# Changing a minibinder against a Halobacteroidaceae kinase/pyrophosphorylase

Target sequence: MAKLKVDYQSKIQAMEFVVAADDRFDWTRLDKADIILVGASGTAKTPLALYLGYQGYKAANLPLVPELDFGREKLIDYKAKIIGLTIDEDSLKKHRKRKLLDLGLGLDVEYVTDDRIRYELEYAQRVMNKLRSPIINVTDKRIEKLAFQVKELYRNK

Starting binder: DDDDRRRYRMAALEFLLYLITSYFNDDFPDNEYFDDNDQFYYYRPGDTFEVYDRDGNLLFQFDV

Modelled complex:
Amino acid sequence: MAKLKVDYQSKIQAMEFVVAADDRFDWTRLDKADIILVGASGTAKTPLALYLGYQGYKAANLPLVPELDFGREKLIDYKAKIIGLTIDEDSLKKHRKRKLLDLGLGLDVEYVTDDRIRYELEYAQRVMNKLRSPIINVTDKRIEKLAFQVKELYRNK
Amino acid sequence: DDDDRRRYRMAALEFLLYLITSYFNDDFPDNEYFDDNDQFYYYRPGDTFEVYDRDGNLLFQFDV
Repeated sequence: MAKLKVDYQSKIQAMEFVVAADDRFDWTRLDKADIILVGASGTAKTPLALYLGYQGYKAANLPLVPELDFGREKLIDYKAKIIGLTIDEDSLKKHRKRKLLDLGLGLDVEYVTDDRIRYELEYAQRVMNKLRSPIINVTDKRIEKLAFQVKELYRNK
Repeated sequence: DDDDRRRYRMAALEFLLYLITSYFNDDFPDNEYFDDNDQFYYYRPGDTFEVYDRDGNLLFQFDV
């Protein structure tokens, strides 16, 4: 009972960390994180962060969006915690189209164009290359496998 | 009380984990769910996860 209660409290703290959404970027949150997941929109950051949170890891999401590049030079200070997520262009396009359809939106939008997707992925890749942090390609992988890979990287550092 | 509220919030987060991982894994995600605690959940992948009481009051929200 005491061990299960302690493990449960750690899980609660990590899950609450993961879901502590702020509509503003907050560098102090990155100081508290065990793991920082970076990548373009649609690269499994949110489900992976929740899965890791349930396992007791304070996982932070950091979207790599070209238009929100303010202060990105500070990312090097967090290099040791960062794990990059990437995905094949075709898979990202499929994920984004599915999202739009589930939201009842049309597909004639920049978000799902090849040019926009390539631009976002190339930007994210340039950031990840500068950081020299580990990169995991999430294409066709289940969340459980991705979490295992993240945990192996975390344990080996 | 505070323990009950924390337990309900944690149960909602565990359910969100199930939904969001199932959605990513292509394991037949649902966009809406009712439970028997006088609450229902609304989930739009890539947008929101919301929990409401039977009167329609928002109890909890997480941007997914």

All structures and binding outcomes here are computer predictions, not measurements.

## Round 1: N25Y, D27W, P45E

What do two aromatics and a glutamate do?

Result: They are predicted to be very harmful, so the starting binder remains the reference. Originally, Asn25 in the binder's first helix hydrogen-bonds to target Glu144 and the Ile143 backbone, loop residue Asp27 pairs with target Arg142, and Pro45 contributes little contact. The variant cannot be placed reliably, leaving the cause uncertain.

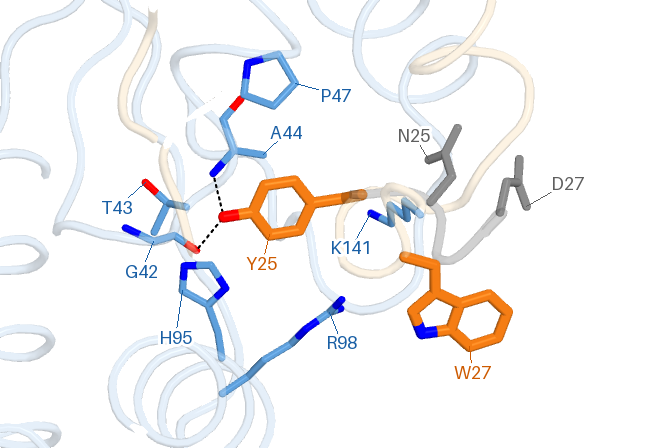
N25Y and D27W near target His95, Arg98 and Lys141, with old side chains gray, new ones orange and target residues blue. Only one of the repeated predictions is pictured each time, with dashes for its possible hydrogen bonds; the text goes by what most predictions agree on, which may be fewer bonds.

## Round 2: N25Y, D26E, R44Q

How does Tyr25 fare alongside two other loop changes?

Result: The modelled interaction gets much weaker, again without a dependable binding position. Besides Asn25's bonds, the changes disturb Asp26, which pairs with target Arg98, and Arg44, which holds target Leu103. Tyr25 is a shared suspect, but is not isolated.

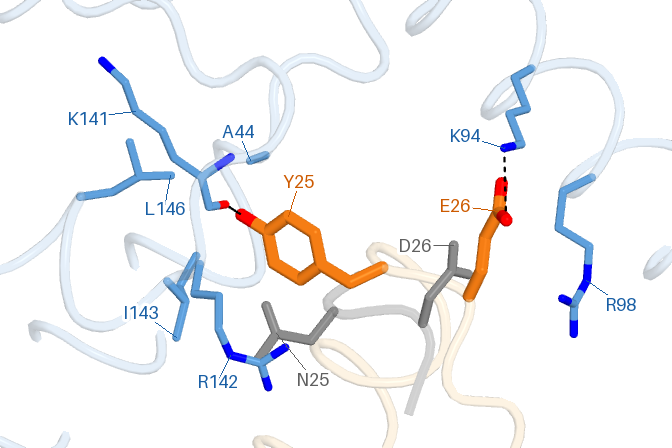
N25Y and D26E near target Arg98, Arg142 and Ile143.

## Round 3: F62I

What happens with isoleucine in the binder's third strand?

Result: The change is predicted to be helpful and enters the reference. Phe62 lies against target Val19, Thr46 and Leu50, whereas Ile62 keeps just Thr46. Elsewhere, binder Leu17 reaches target Met15 and binder Asp47 pairs with target Lys99, while Arg44 releases target Leu103. The smaller side chain may let the binder settle differently.

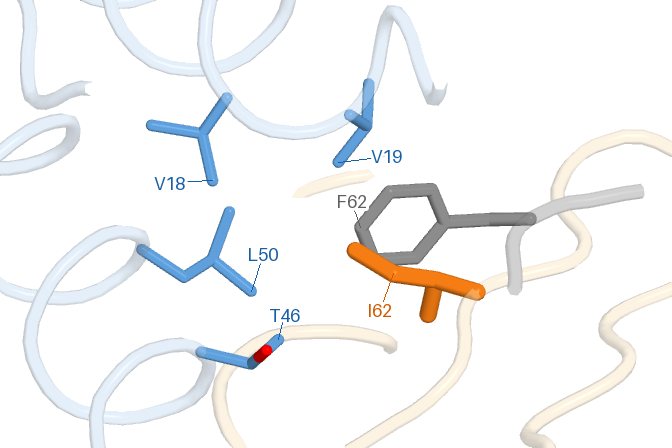
F62I beside target Val19, Thr46 and Leu50.

## Round 4: L13Q, D27N

What follows from amides in the helix and loop?

Result: The modelled interaction weakens sharply, and no trustworthy complex emerges. Gln13 makes a hydrophobic contact with target Met15 polar, while Asn27 removes the charge facing target Arg142. Either could be responsible.

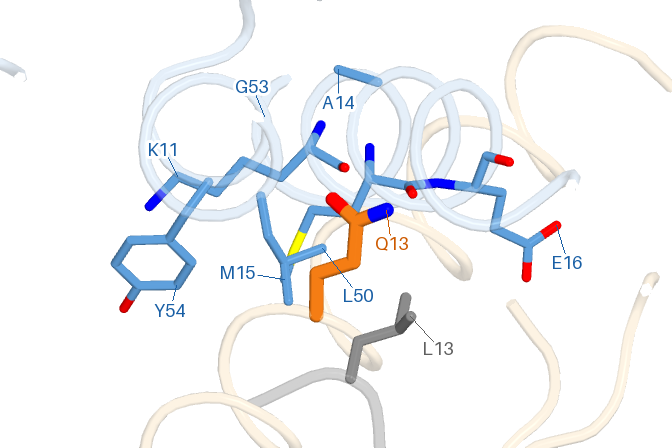
L13Q laid onto the earlier design's pose, near target Met15, Leu50 and Tyr54.

## Round 5: I20V, D47N, L58E

How do a shorter helix residue and two loop changes perform?

Result: The modelled interaction gets stronger, and all three carry forward. Val20 keeps isoleucine's contact with target Pro47 and adds Leu50, suggesting a good fit for a compact hydrophobic group. Asn47 still touches target Lys99 without the salt bridge, and position 58 makes no lasting target contact. The credit cannot be divided.

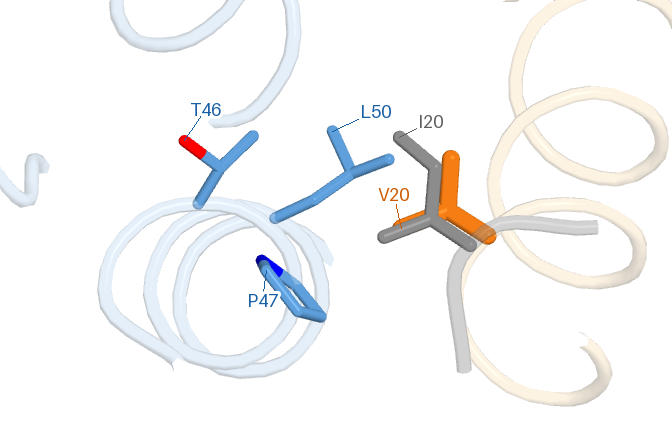
I20V beside target Thr46, Pro47 and Leu50.

## Round 6: V64R

What does arginine do at the binder's C-terminus?

Result: It is predicted to be very harmful. Val64 only grazes target Thr46, while Arg64 forms a salt bridge with target Asp102. That apparent gain does not explain the outcome.

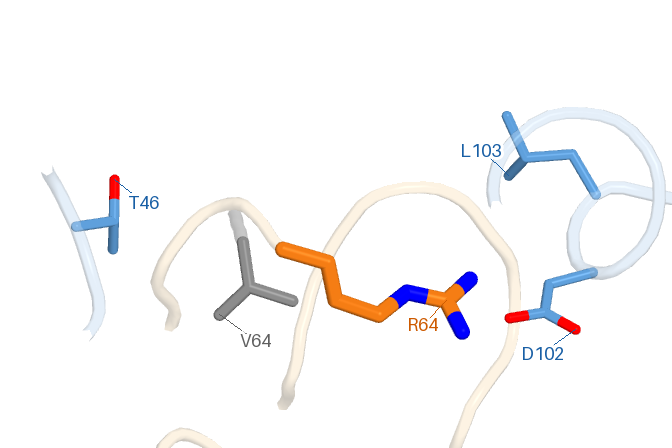
V64R with target Thr46, Asp102 and Leu103.

## Round 7: R6I, D27E, R44H

What comes of replacing two arginines and lengthening an acid?

Result: The set is predicted to be harmless, with no clear gain, so the reference stays. In the helix, Ile6 removes a positive charge near target Lys5 and rests on Lys5, Tyr8 and Gln9. Glu27 preserves the pairing with target Arg142, but His44 loses the salt bridge Arg44 now makes with target Asp102. These effects may cancel.

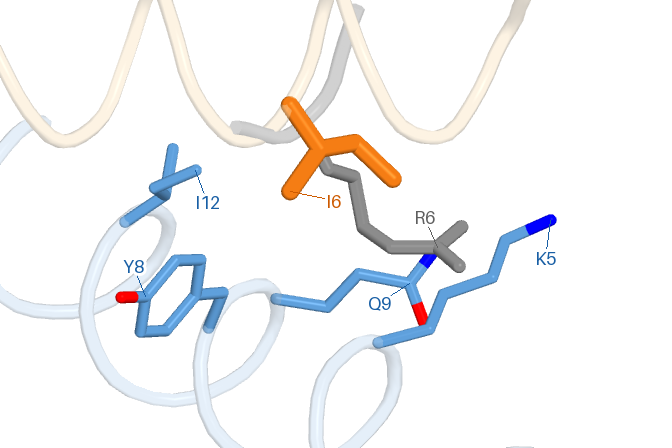
R6I among target Lys5, Tyr8, Gln9 and Ile12.

## Round 8: F24Y, D63T

What do hydroxyl groups in the helix and third strand bring?

Result: The pair is predicted to be helpful and joins the reference. Tyr24 retains the ring's contacts with target Ala44, Pro47 and Ile143, trading Leu146 for His95. Its polar tip may suit the histidine. Thr63 loses a backbone hydrogen bond to target Thr46. Neither change is tested alone.

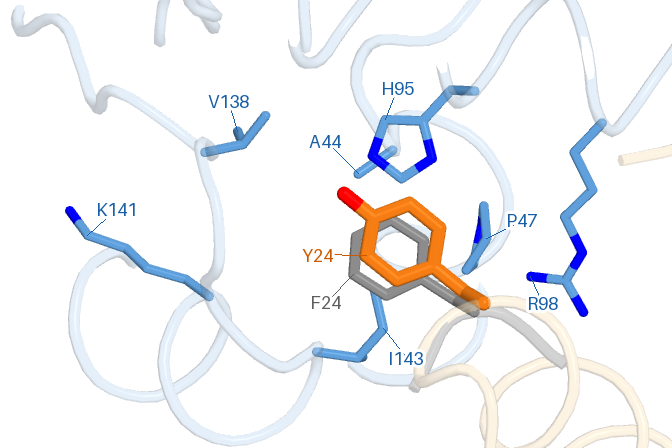
F24Y among target Ala44, Pro47, His95 and Ile143.

## Round 9: L16M, T21I, D26G

How does the binder respond to two helix changes and a loop glycine?

Result: The modelled interaction becomes far weaker. Met16 loosens leucine's hold on target Leu50, and Gly26 loses the salt bridge to target Arg98. Ile21 keeps target Ile143 and adds Pro47 and Tyr51, so extra packing does not rescue this combination.

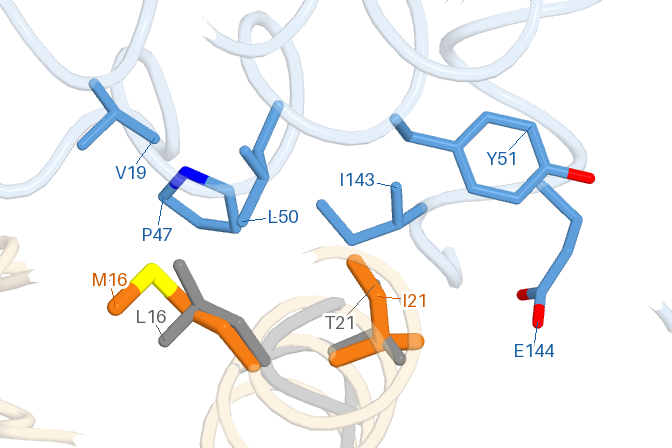
T21I and L16M near target Leu50, Tyr51 and Ile143.

## Round 10: L16M, N25Y, Q61R

What if Met16 and Tyr25 accompany a strand arginine?

Result: The combination is predicted to be harmful. Met16 again only brushes target Leu50. Tyr25 bonds to the backbone of target Lys141 and Ile143 but loses Glu144. Position 61 stays marginal to target Val19, making the helix changes likelier causes.

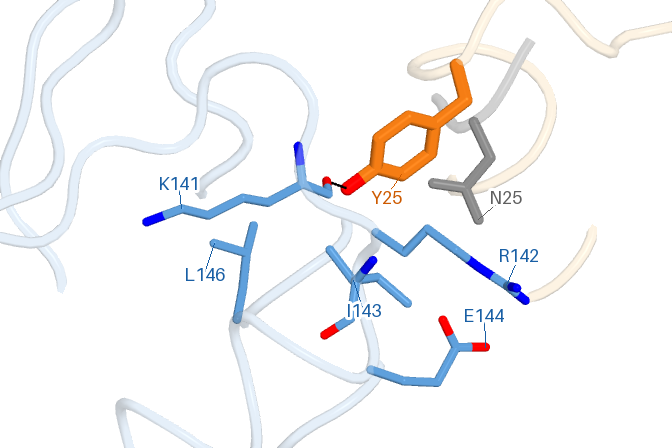
N25Y beside target Lys141, Arg142, Ile143 and Glu144.

## Round 11: L16R, L17W

What happens when neighbouring helix leucines become larger residues?

Result: A much weaker interaction is modelled. Arg16 leaves target Leu50 for a salt bridge with Asp22. Trp17 keeps target Leu50, Tyr51 and Tyr54 but loses Met15, and binder Met10 and Leu13 also shed contacts. Charge and bulk may unsettle this hydrophobic surface.

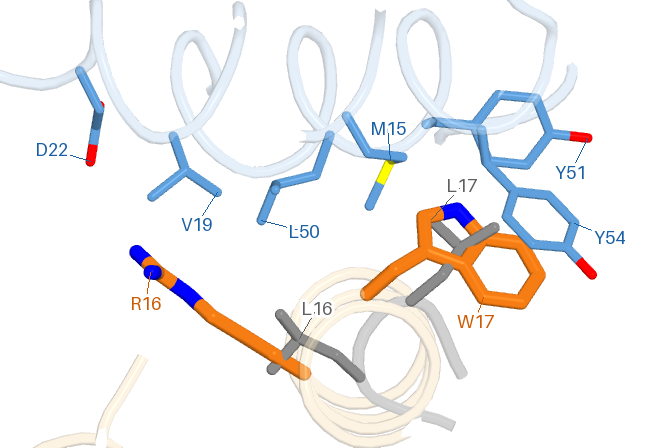
L17W and L16R near target Met15, Asp22, Leu50 and Tyr54.

## Round 12: D26N

What does neutralizing this loop aspartate do?

Result: The modelled interaction is essentially unchanged, and the reference keeps Asp26. Asn26 gives up the salt bridge to target Arg98, so that pairing seems dispensable and is unlikely to explain round 9 by itself.

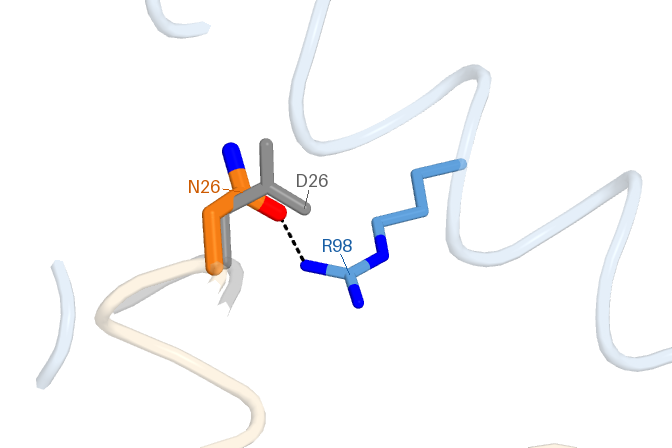
D26N beside target Arg98.

## Round 13: V20N, G46K

How do a helix asparagine and a loop lysine fare?

Result: Together they are predicted to be very harmful. Asn20 still meets target Pro47 and Leu50, but these nonpolar side chains cannot hydrogen-bond with its amide. Lys46 loses glycine's faint contact with target Asp102 and Leu103 and may strain the loop. Either could account for the decline.

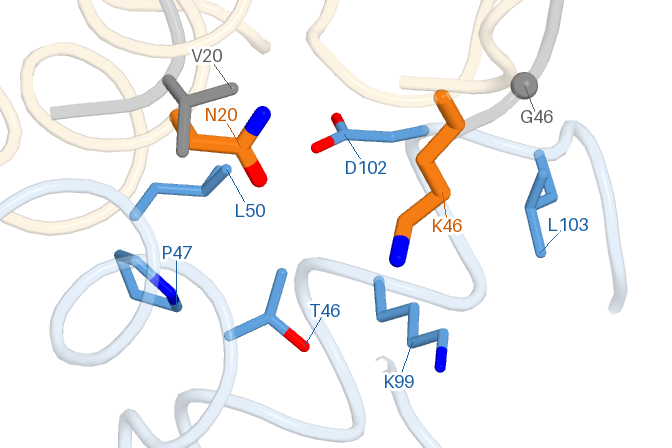
V20N and G46K with target Pro47, Leu50, Asp102 and Leu103.

## Round 14: N25R

What does arginine alone do at position 25?

Result: The modelled interaction weakens greatly. Arg25 pairs with target Glu144, but loses the Ile143 backbone bond and brings positive charge near Arg142. Binder Asp27 also loses its bridge to that arginine. Together with the tyrosine variants, this suggests the site prefers a small, neutral hydrogen-bonding group.

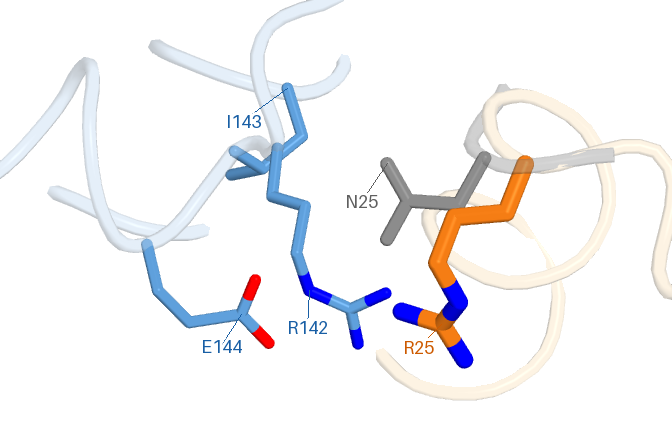
N25R beside target Arg142, Ile143 and Glu144.

## Round 15: Q61P

What is the effect of proline in the third strand?

Result: Proline is predicted to be very harmful. Gln61 hardly contacts target Val19, and Pro61 has no steady partner, yet binder Leu13 and Leu17 lose target Ile12 and Met15, respectively. Lacking a backbone NH, proline may distort the sheet and shift the helix.

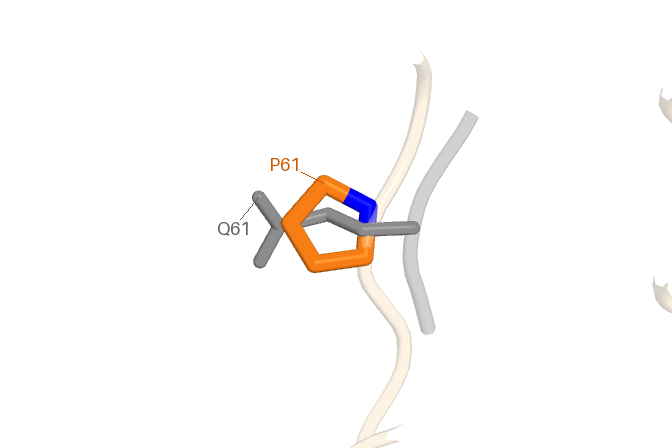
Close-up of Q61P, with no target residue near enough to draw.

## Round 16: L13M, L17M, N25Y

What do two helix methionines do alongside Tyr25?

Result: The modelled interaction gets far weaker. Met13 keeps target Ile12 and Met15 and adds Glu16, while Met17 loses Met15. Tyr25 again gives up target Glu144, and binder Tyr24 slips off target Ile143. The blame cannot be assigned to one change.

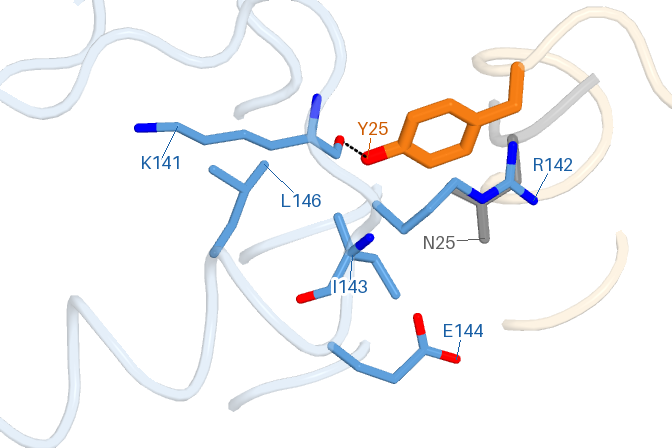
N25Y near target Lys141, Arg142, Ile143 and Glu144.

## The final design

The best design is the reference from round 8, carrying I20V, F24Y, D47N, L58E, F62I and D63T. Its modelled interaction is much stronger than the starting binder's, and its interface is predicted with confidence.

Final binder: DDDDRRRYRMAALEFLLYLVTSYYNDDFPDNEYFDDNDQFYYYRPGNTFEVYDRDGNELFQITV

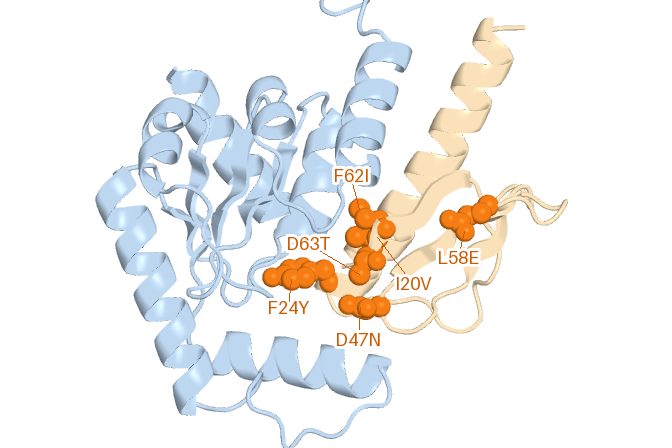
The final complex, with the target pale blue, the binder pale orange and changed side chains as orange spheres.

## What this target wants

The predictions favor a binder helix with a hydrophobic face. Met10, Leu13, Leu16 and Leu17 cover target Ile12, Met15, Leu50, Tyr51 and Tyr54, and every tested combination replacing one of these leucines fares worse. Compact Val20 suits target Pro47 and Leu50, while aromatic Tyr24 sits among target Ala44, Pro47, His95 and Ile143. In the strand, isoleucine is preferred to phenylalanine at 62.

At the polar end, the predictions favor Asn25 bonding to target Glu144 and the Ile143 backbone, and probably an acid at binder position 27 facing target Arg142. The charge on binder Asp26 appears optional.

The clearest changes to avoid are arginine at binder position 25 or 64 and proline at 61. Tyrosine at 25 and polar residues on the hydrophobic face also look unfavorable, though they are tested only in combinations. A new salt bridge does not by itself mean stronger predicted binding.